Side-chain preferences at a nanobody interface with a plasmid maintenance killer protein

A tyrosine on a short helix is the most distinctive residue of the site examined here, lying among hydrophobic neighbours with an aspartate close by. The target is the plasmid maintenance system killer protein of Arcicella, possibly a single domain of it, and the binder is a nanobody of 114 residues. Nothing here is measured at the bench: structures and effects on binding are all computed predictions.

Target sequence: MIVEFISEELLNLYVGNQKGKPKFQESVLRQYRKVIDLMLSVESIADLRQFKSLNLHALERELVGKFAVRVNMKYRIVFSLIEDEIQIEGILVEDLTDYH

Starting nanobody: QVQLVESGGGLVQAGGSLRLSCAASGSIANAKAVGWYRQAPGKQRELVAAIVGGGPAMYADSVKGRFTLSRDNAKNTVYLQMNSLKPEDTAVYYCNVKDDDFYWGQGTQVTVSS

The predicted pose of the binder on its target:
């Protein structure tokens, strides 16, 4: 799938490293990158659902229309679905945050 | 495995333009990411621009609207067009390719005089 990032910070966590004081332990960043790599390798959200360890689910209330996948026991990736100009399904990565 | 060679750096006046090139020794068509970083004296290396997979180019906030990242897979080359250059753009610019590992070039110096 196409993967985009809502912020420079989230992009830099994938292609580089954190700036300034580290927010995330290295094990969290390694898993973040593995999940992004998996998103890049699949063709649709339905393919991603087959990876049960990710606990892919839709979010509700103020986050309705967004999804989460597990990074570890504490962290998750929050994302939304996008289409480009040629209607290719994609993911917009919006946050790497704790489960609260 | 992949060797990267940057070129096109130099001295330019503020408001000027430069085009950086990064030649790869192998195919970059299936790279997970390609991009450019820069490091100014006494600062951390920072992201300038990246393409992730087959997605659009994404930019650091400080260069949006002035810099354009592109690639030519047939030539195994990544480009950075830098317009409206400012003295704060002065740095060593590094090409990066991400696959299973990260591959870096040697860097090319860009100096923007006031």
């Amino acid at each position: 799938m196409i993967v985009e990032f809502i912020s420079e910070e989230l992009l830099n966590l994938y292609v580089g490293n954190q700036k300034g004081k580290p927010k995330f332990q290295e094990s969290v960043l390694r898993q973040y990158r593995k999940v992004i790599d998996l998103m890049l390798s699949v063709e649709s959200i339905a393919d991603l659902r087959q990876f049960k360890s990710l606990n892919l689910h839709a979010l509700e209330r103020e986050l309705v229309g967004k999804f989460a996948v597990r990074v570890n026991m504490k962290y998750r990736i929050v994302f939304s679905l996008i289409e480009d100009e040629i209607q290719i399904e994609g993911i917009l990565v919006e946050d790497l945050t704790d489960y609260h | 495995q992949v060797q990267l060679v940057e070129s096109g750096g130099g001295l330019v006046q503020a408001g000027g333009s430069l085009r950086l090139s990064c030649a790869a020794s192998g195919s970059i068509a299936n790279a997970k990411a390609v991009g450019w970083y820069r490091q100014a004296p006494g600062k951390q290396r920072e992201l300038v621009a990246a393409i992730v997979g087959g997605g659009p180019a994404m930019y650091a906030d400080s260069v949006k609207g002035r810099f354009t990242l592109s690639r030519d897979n047939a030539k195994n080359t990544v480009y950075l067009q830098m317009n409206s250059l400012k003295p704060e753009d002065t740095a060593v610019y590094y090409c990066n390719v991400k696959d299973d590992d990260f591959y870096w070039g040697q860097g090319t110096q860009v100096t923007v005089s006031s």

Residues are numbered sequentially along each chain, without an antibody numbering scheme. In the starting model, the binder's Val52 rests against that tyrosine, Tyr14, and against the target's Phe5 and Leu40. The binder's Lys32 and Lys98 form salt bridges with the target's Asp37, while its Tyr37, Leu47, Ala50 and Phe102 surround the target's Val15. Each candidate is made from the best design so far, the incumbent, and compared with it. Edits are always to the binder.

1. The first candidate changes proline 56 to tyrosine in CDR2, with lysine 98 to glutamine and phenylalanine 102 to valine in CDR3. Predicted binding is much weaker, and the starting design stays. The original residues touch the target's Glu4, Tyr14, Asp37 and Val15, but the edited binder cannot be placed reliably, so its contacts are unknown. Losing a salt bridge and an aromatic ring together may be costly, though no single edit can be blamed.

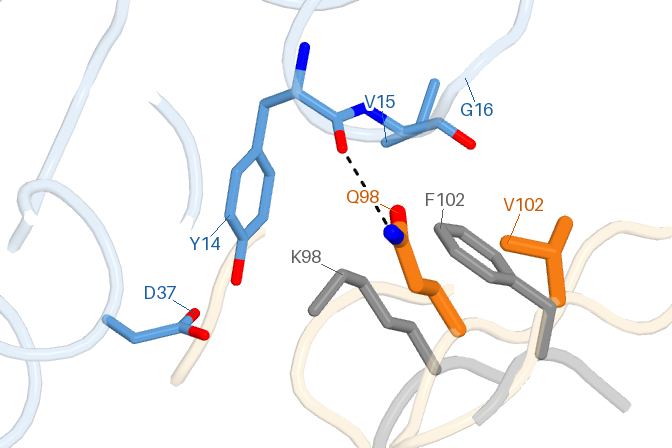
Lysine 98 to glutamine and phenylalanine 102 to valine near Tyr14, Val15 and Asp37, with old side chains gray, new ones orange and target residues blue. Here and below, any dashes link polar atoms that lie close in one sampled model; the text goes by what most predictions agree on, which may be fewer bonds.

2. Glycine 55 to tyrosine, in CDR2, gives a predicted loss and is discarded. The glycine grazes the target's Ile2, and the ring only brushes Ile2 and Glu4. The framework contacts also shift: Tyr37 loses its hydrogen bonds to the backbone of the target's Val15 and Gly16, Glu46 loses its salt bridge to Lys19, and Tyr37 and Arg45 meet the target's Asn17. The loop may give up glycine's flexibility for little in return.

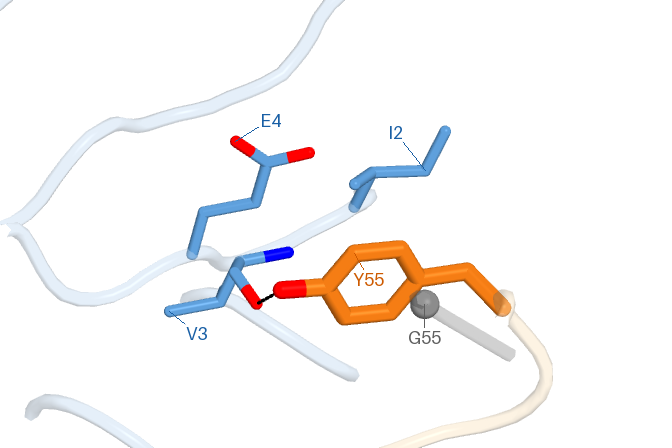
Glycine 55 to tyrosine beside the target's Ile2, Val3 and Glu4.

3. Three CDR2 edits come together: valine 52 to methionine, glycine 53 to alanine and glycine 54 to phenylalanine. Predicted binding is essentially unchanged, so the incumbent remains. Met52 keeps the valine's contacts with the target's Phe5, Tyr14 and Leu40 and adds Val3. Ala53 still only skims Leu40, while Phe54 settles against Ile2. The added hydrophobic contact brings no net benefit, although opposing effects could be cancelling.

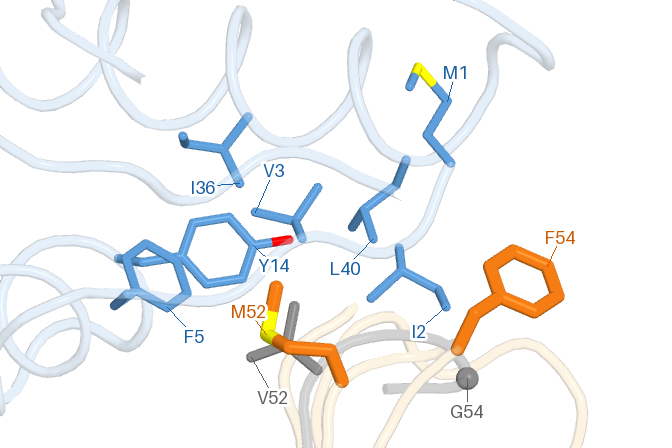
Valine 52 to methionine and glycine 54 to phenylalanine among the target's Ile2, Val3, Phe5, Tyr14 and Leu40.

4. Proline 56 to tyrosine, now alone, leaves predicted binding about level and is not kept. The proline lies against the target's Glu4, which the tyrosine scarcely reaches, suggesting that this contact matters little. The first candidate's large predicted loss therefore probably involves its CDR3 edits.

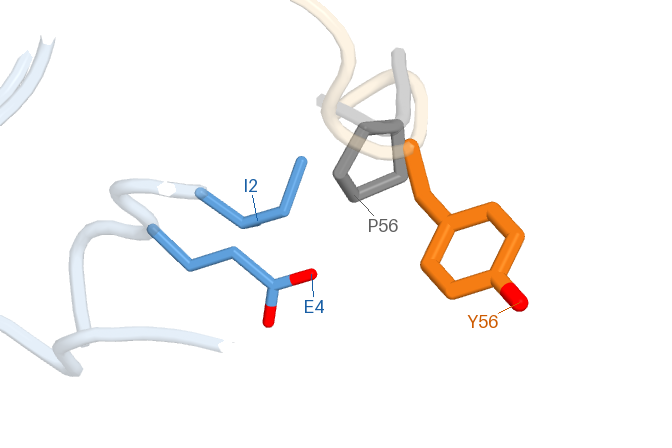
Proline 56 to tyrosine near the target's Ile2 and Glu4.

5. Lysine 32 to glutamine, in CDR1, is combined with glycine 53 to lysine and glycine 55 to isoleucine. The predicted loss is large, and the incumbent stands. No dependable model of the complex emerges. The edits remove a salt bridge to the target's Asp37, put a charge near the hydrophobic Leu40 and place a branched side chain in a glycine-rich loop, and any of these could contribute.

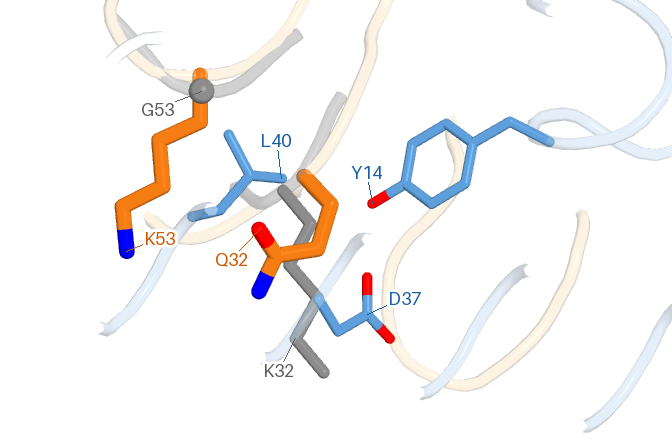
Lysine 32 to glutamine and glycine 53 to lysine near the target's Tyr14, Asp37 and Leu40.

6. With lysine 32 to leucine, predicted binding is stronger, and this candidate becomes the incumbent. Leucine gives up the salt bridge but stays against the target's Asp37 and reaches Leu40. Hydrophobic contact plausibly compensates for the ion pair in this background. The framework shifts toward the target's Asn17, but it does so in the preceding candidates that can be modelled too, so that is unlikely to explain the gain.

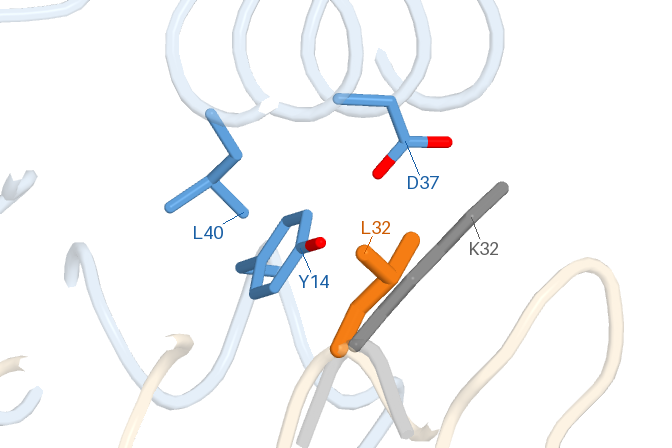
Lysine 32 to leucine beside the target's Tyr14, Asp37 and Leu40.

7. Leucine 32 to asparagine accompanies two CDR3 edits, asparagine 96 to glutamate and phenylalanine 102 to leucine. Predicted binding weakens, and the Leu32 design is retained. Asn32 hydrogen-bonds to the target's Asp37 but leaves Leu40. Leu102 touches only Val15, whereas the phenylalanine also covers Gly16 and Arg33. Glu96 brings a charge near Val15 with no closer contact. Poorer hydrophobic coverage is a possible common cause.

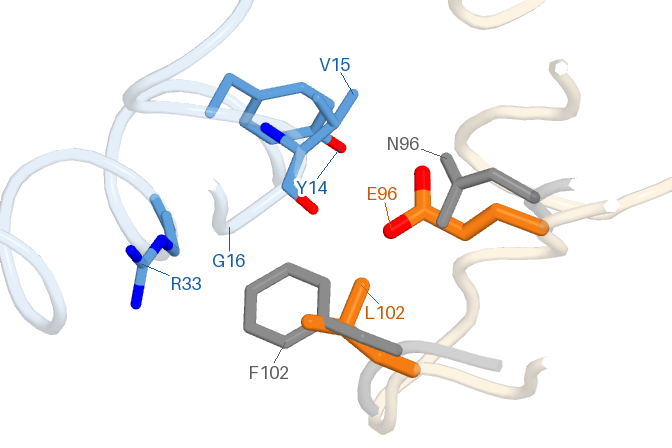
Phenylalanine 102 to leucine and asparagine 96 to glutamate near the target's Tyr14, Val15, Gly16 and Arg33.

8. Glycine 54 to isoleucine produces a predicted loss and is dropped. The glycine has no consistent partner, while the isoleucine lies against the target's Ile2, so the contacts do not explain the result. Since phenylalanine is tolerated here alongside other edits, branching close to the backbone may be the difficulty.

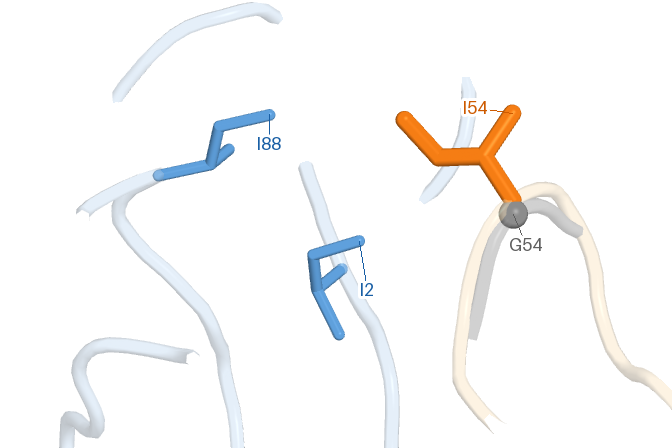
Glycine 54 to isoleucine near the target's Ile2 and Ile88.

9. Methionine 58 to phenylalanine and tyrosine 59 to histidine, in CDR2, are joined by asparagine 96 to leucine. The result is a predicted gain, and all three pass into the new incumbent. Leu96 sits against the target's Val15, which the asparagine only grazes, and the binder's Leu47 gains contact with Asn12 and Val15. Phe58 keeps Glu8 and Leu11 but loses Ser7, and His59 loses the tyrosine's faint contact with Glu8. Better burial of Val15 is an attractive explanation, but the edits are not separated.

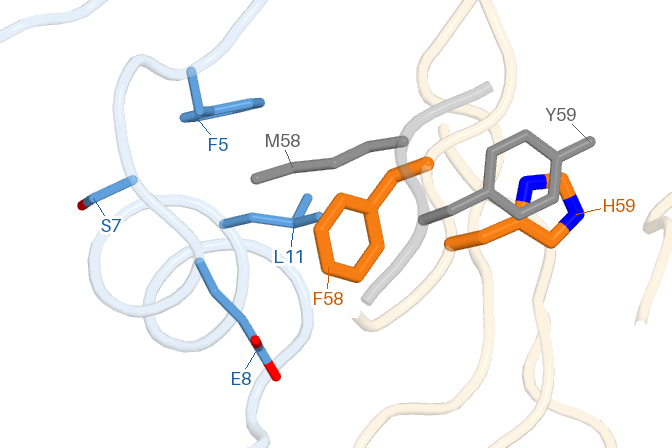
Methionine 58 to phenylalanine and tyrosine 59 to histidine near the target's Phe5, Ser7, Glu8 and Leu11.

10. Two reversions, leucine 32 to lysine and leucine 96 to asparagine, come with proline 56 to valine. Predicted binding is weaker, and none is adopted. Lys32 trades the target's Leu40 for the Asp37 salt bridge, and Val56 has little contact with Glu4. Both Asn96 and the binder's Leu47 draw back from Val15, which fits the idea that covering this valine matters without establishing it.

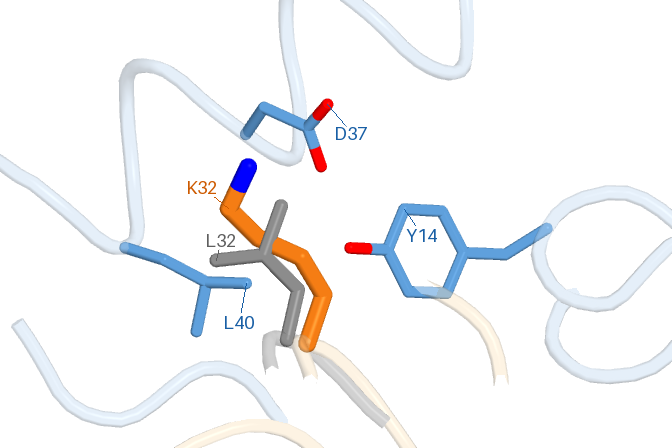
Leucine 32 to lysine beside the target's Tyr14, Asp37 and Leu40.

11. Alanine 33 to serine, in CDR1, is tried with lysine 98 to arginine and phenylalanine 102 to valine. A large predicted loss follows, leaving the incumbent in place. Ser33, like the alanine, only skims the target's Tyr14 and Val15. Arg98 keeps the Asp37 salt bridge and adds hydrogen bonds to Tyr14, but approaches the target's positively charged Arg33. Val102 loses Gly16 and Arg33 and hardly reaches Val15. Charge repulsion, lost coverage or both may outweigh the new bonds.

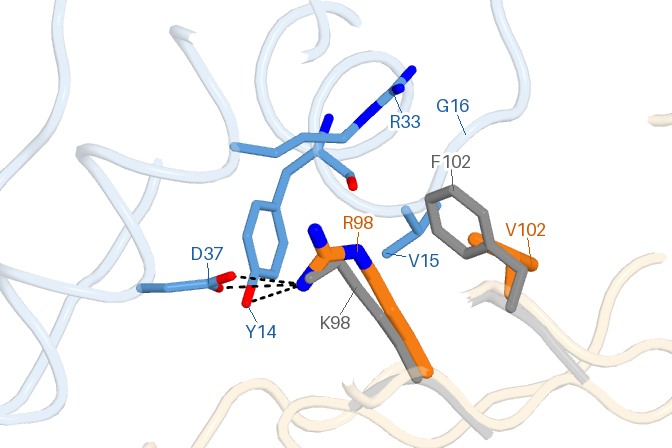
Lysine 98 to arginine and phenylalanine 102 to valine among the target's Tyr14, Val15, Arg33 and Asp37.

12. Phenylalanine 102 to threonine makes no appreciable difference to predicted binding, and the incumbent is kept. The ring's contacts with the target's Val15, Gly16 and Arg33 give way to a hydrogen bond to the Val15 backbone. A small polar residue can apparently match the aromatic one. Valine has a similar shape to threonine but no hydroxyl to make that bond.

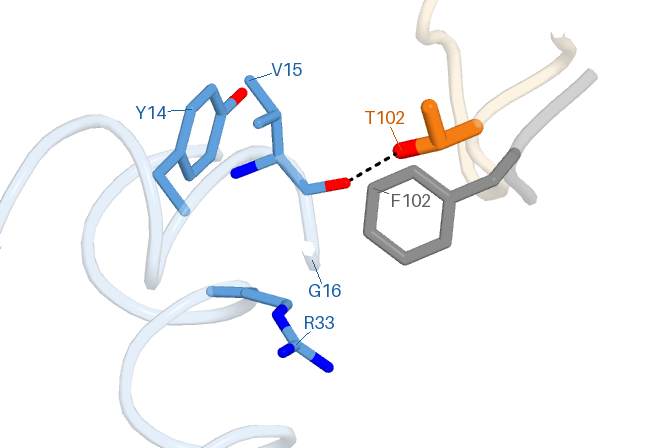
Phenylalanine 102 to threonine near the target's Tyr14, Val15, Gly16 and Arg33.

13. Phenylalanine 102 to threonine returns, now with leucine 32 to lysine and phenylalanine 58 to methionine. Predicted binding strengthens, making this the incumbent. Thr102 again bonds to the backbone of the target's Val15, and Met58 regains Ser7 alongside Glu8 and Leu11. Lys32 forms a salt bridge with Asp37 as the binder's Lys98 loses its own. Threonine alone is neutral, so the gain seems to need one or both reversions, and the preferred residue at position 32 may depend on its surroundings.

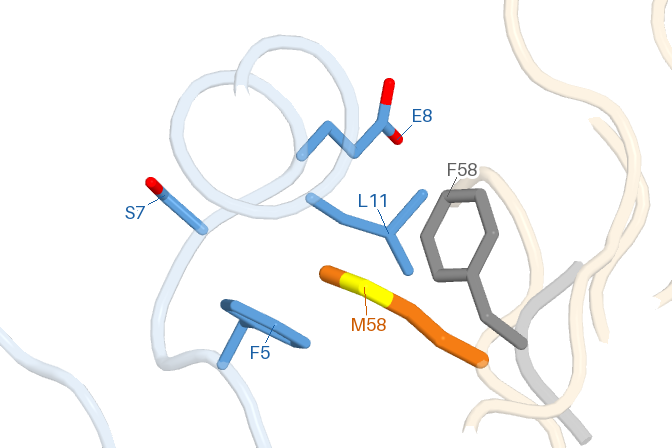
Phenylalanine 58 to methionine near the target's Phe5, Ser7, Glu8 and Leu11.

14. Valine 52 to tryptophan makes predicted binding far weaker and is rejected. The tryptophan keeps the target's Phe5, reaches Leu11 and hydrogen-bonds to the Val3 backbone, but it loses Tyr14 and Leu40. The rigid ring seems too large for a space that valine and the flexible methionine can both occupy.

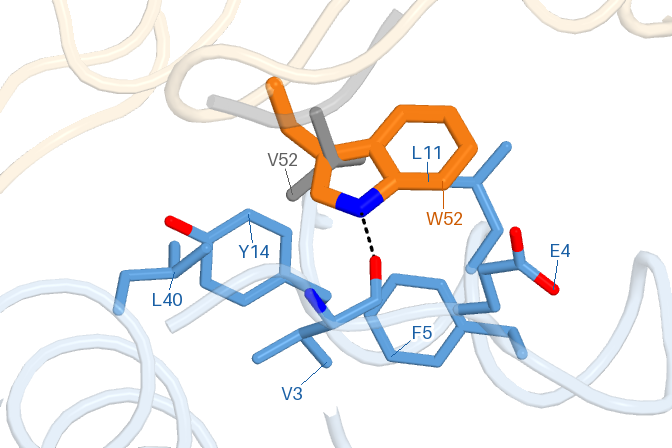
Valine 52 to tryptophan among the target's Val3, Phe5, Leu11, Tyr14 and Leu40.

15. For leucine 96 to tryptophan, the predicted loss is large, and leucine stays. Both side chains lie against the target's Val15, but with tryptophan the binder's Val52 loses Tyr14 and its Arg45 loses a backbone hydrogen bond to Asn17. The extra bulk may prise the surfaces apart.

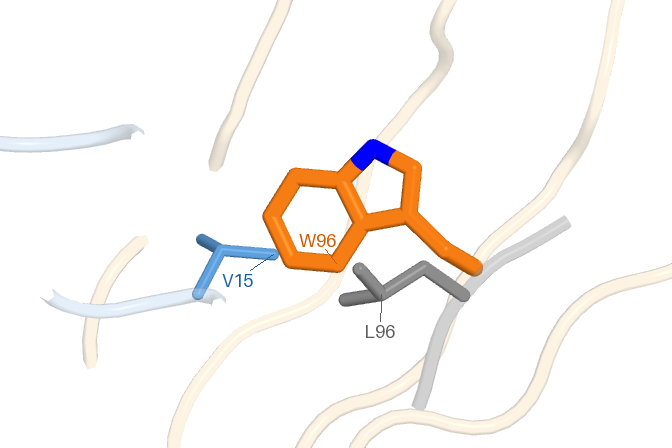
Leucine 96 to tryptophan beside the target's Val15.

16. Glycine 55 to tyrosine, proline 56 to asparagine and lysine 98 to leucine together weaken predicted binding and are not carried forward. Tyr55 now rests on the target's Ile2 and Ile88, while Asn56 only brushes Glu4 and Asp84. Leu98 keeps Tyr14 but loses Val15 and removes a positive charge near Asp37. Because Tyr55 alone also gives a predicted loss, position 98 need not be responsible.

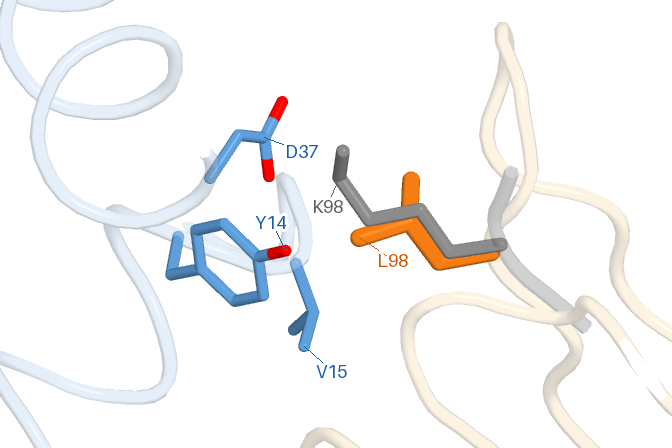
Lysine 98 to leucine near the target's Tyr14, Val15 and Asp37.

17. Under valine 52 to proline, predicted binding falls sharply, and the valine is retained. Proline touches only the target's Phe5, abandoning Tyr14 and Leu40 as tryptophan does. That such different residues lose the same partners suggests that these contacts are central, although proline may also distort the backbone.

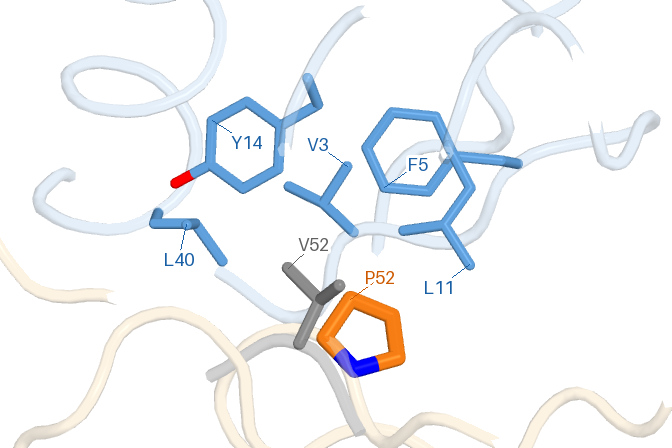
Valine 52 to proline among the target's Phe5, Leu11, Tyr14 and Leu40.

18. Proline 56 to serine brings neither a predicted gain nor a loss, and the incumbent holds. Serine replaces the proline's nonpolar contact with the target's Glu4 by side-chain and backbone hydrogen bonds. These may simply substitute for bonds to water.

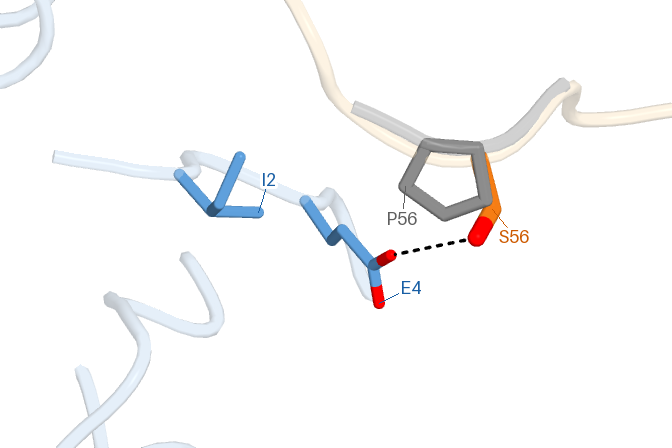
Proline 56 to serine near the target's Ile2 and Glu4.

The best design overall is candidate 13, with a confidently modelled interface and much stronger predicted binding than the start. It differs by tyrosine 59 to histidine, asparagine 96 to leucine and phenylalanine 102 to threonine.

Final nanobody: QVQLVESGGGLVQAGGSLRLSCAASGSIANAKAVGWYRQAPGKQRELVAAIVGGGPAMHADSVKGRFTLSRDNAKNTVYLQMNSLKPEDTAVYYCLVKDDDTYWGQGTQVTVSS

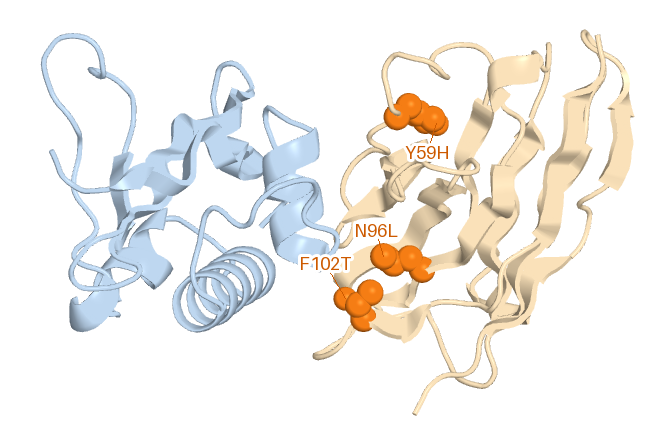
The whole final complex, with the target pale blue, the binder pale orange and side chains that differ from the start as orange spheres.

The predictions favor a binder that fits closely around the target's Tyr14 and Val15. Position 52 needs a modest hydrophobic side chain that touches Phe5, Tyr14 and Leu40 together, as valine does. Leucine at 96 covers Val15, and position 102 accepts either an aromatic ring over that valine or a threonine bonded to its backbone. Lysine at 98 lies along Tyr14 and Val15, and every candidate replacing it shows a predicted loss, though always with other edits. Position 32 can take lysine to pair with Asp37 or leucine to reach Leu40, depending on context. The binder's Leu47, Ala50 and Met58 cover Leu11, and its Tyr37, Gln44, Arg45 and Trp104 hold the stretch from Asn12 to Gly20, although of these only position 58 is varied.

The predictions argue against tryptophan at 52 or 96, proline at 52, isoleucine at 54 and tyrosine at 55, and less certainly against valine at 102 or arginine at 98. Position 56 is tolerant, and extra contacts with the target's Ile2 and Glu4 bring no predicted gain. A close fit over the hydrophobic patch appears to matter more than added contact at its edge.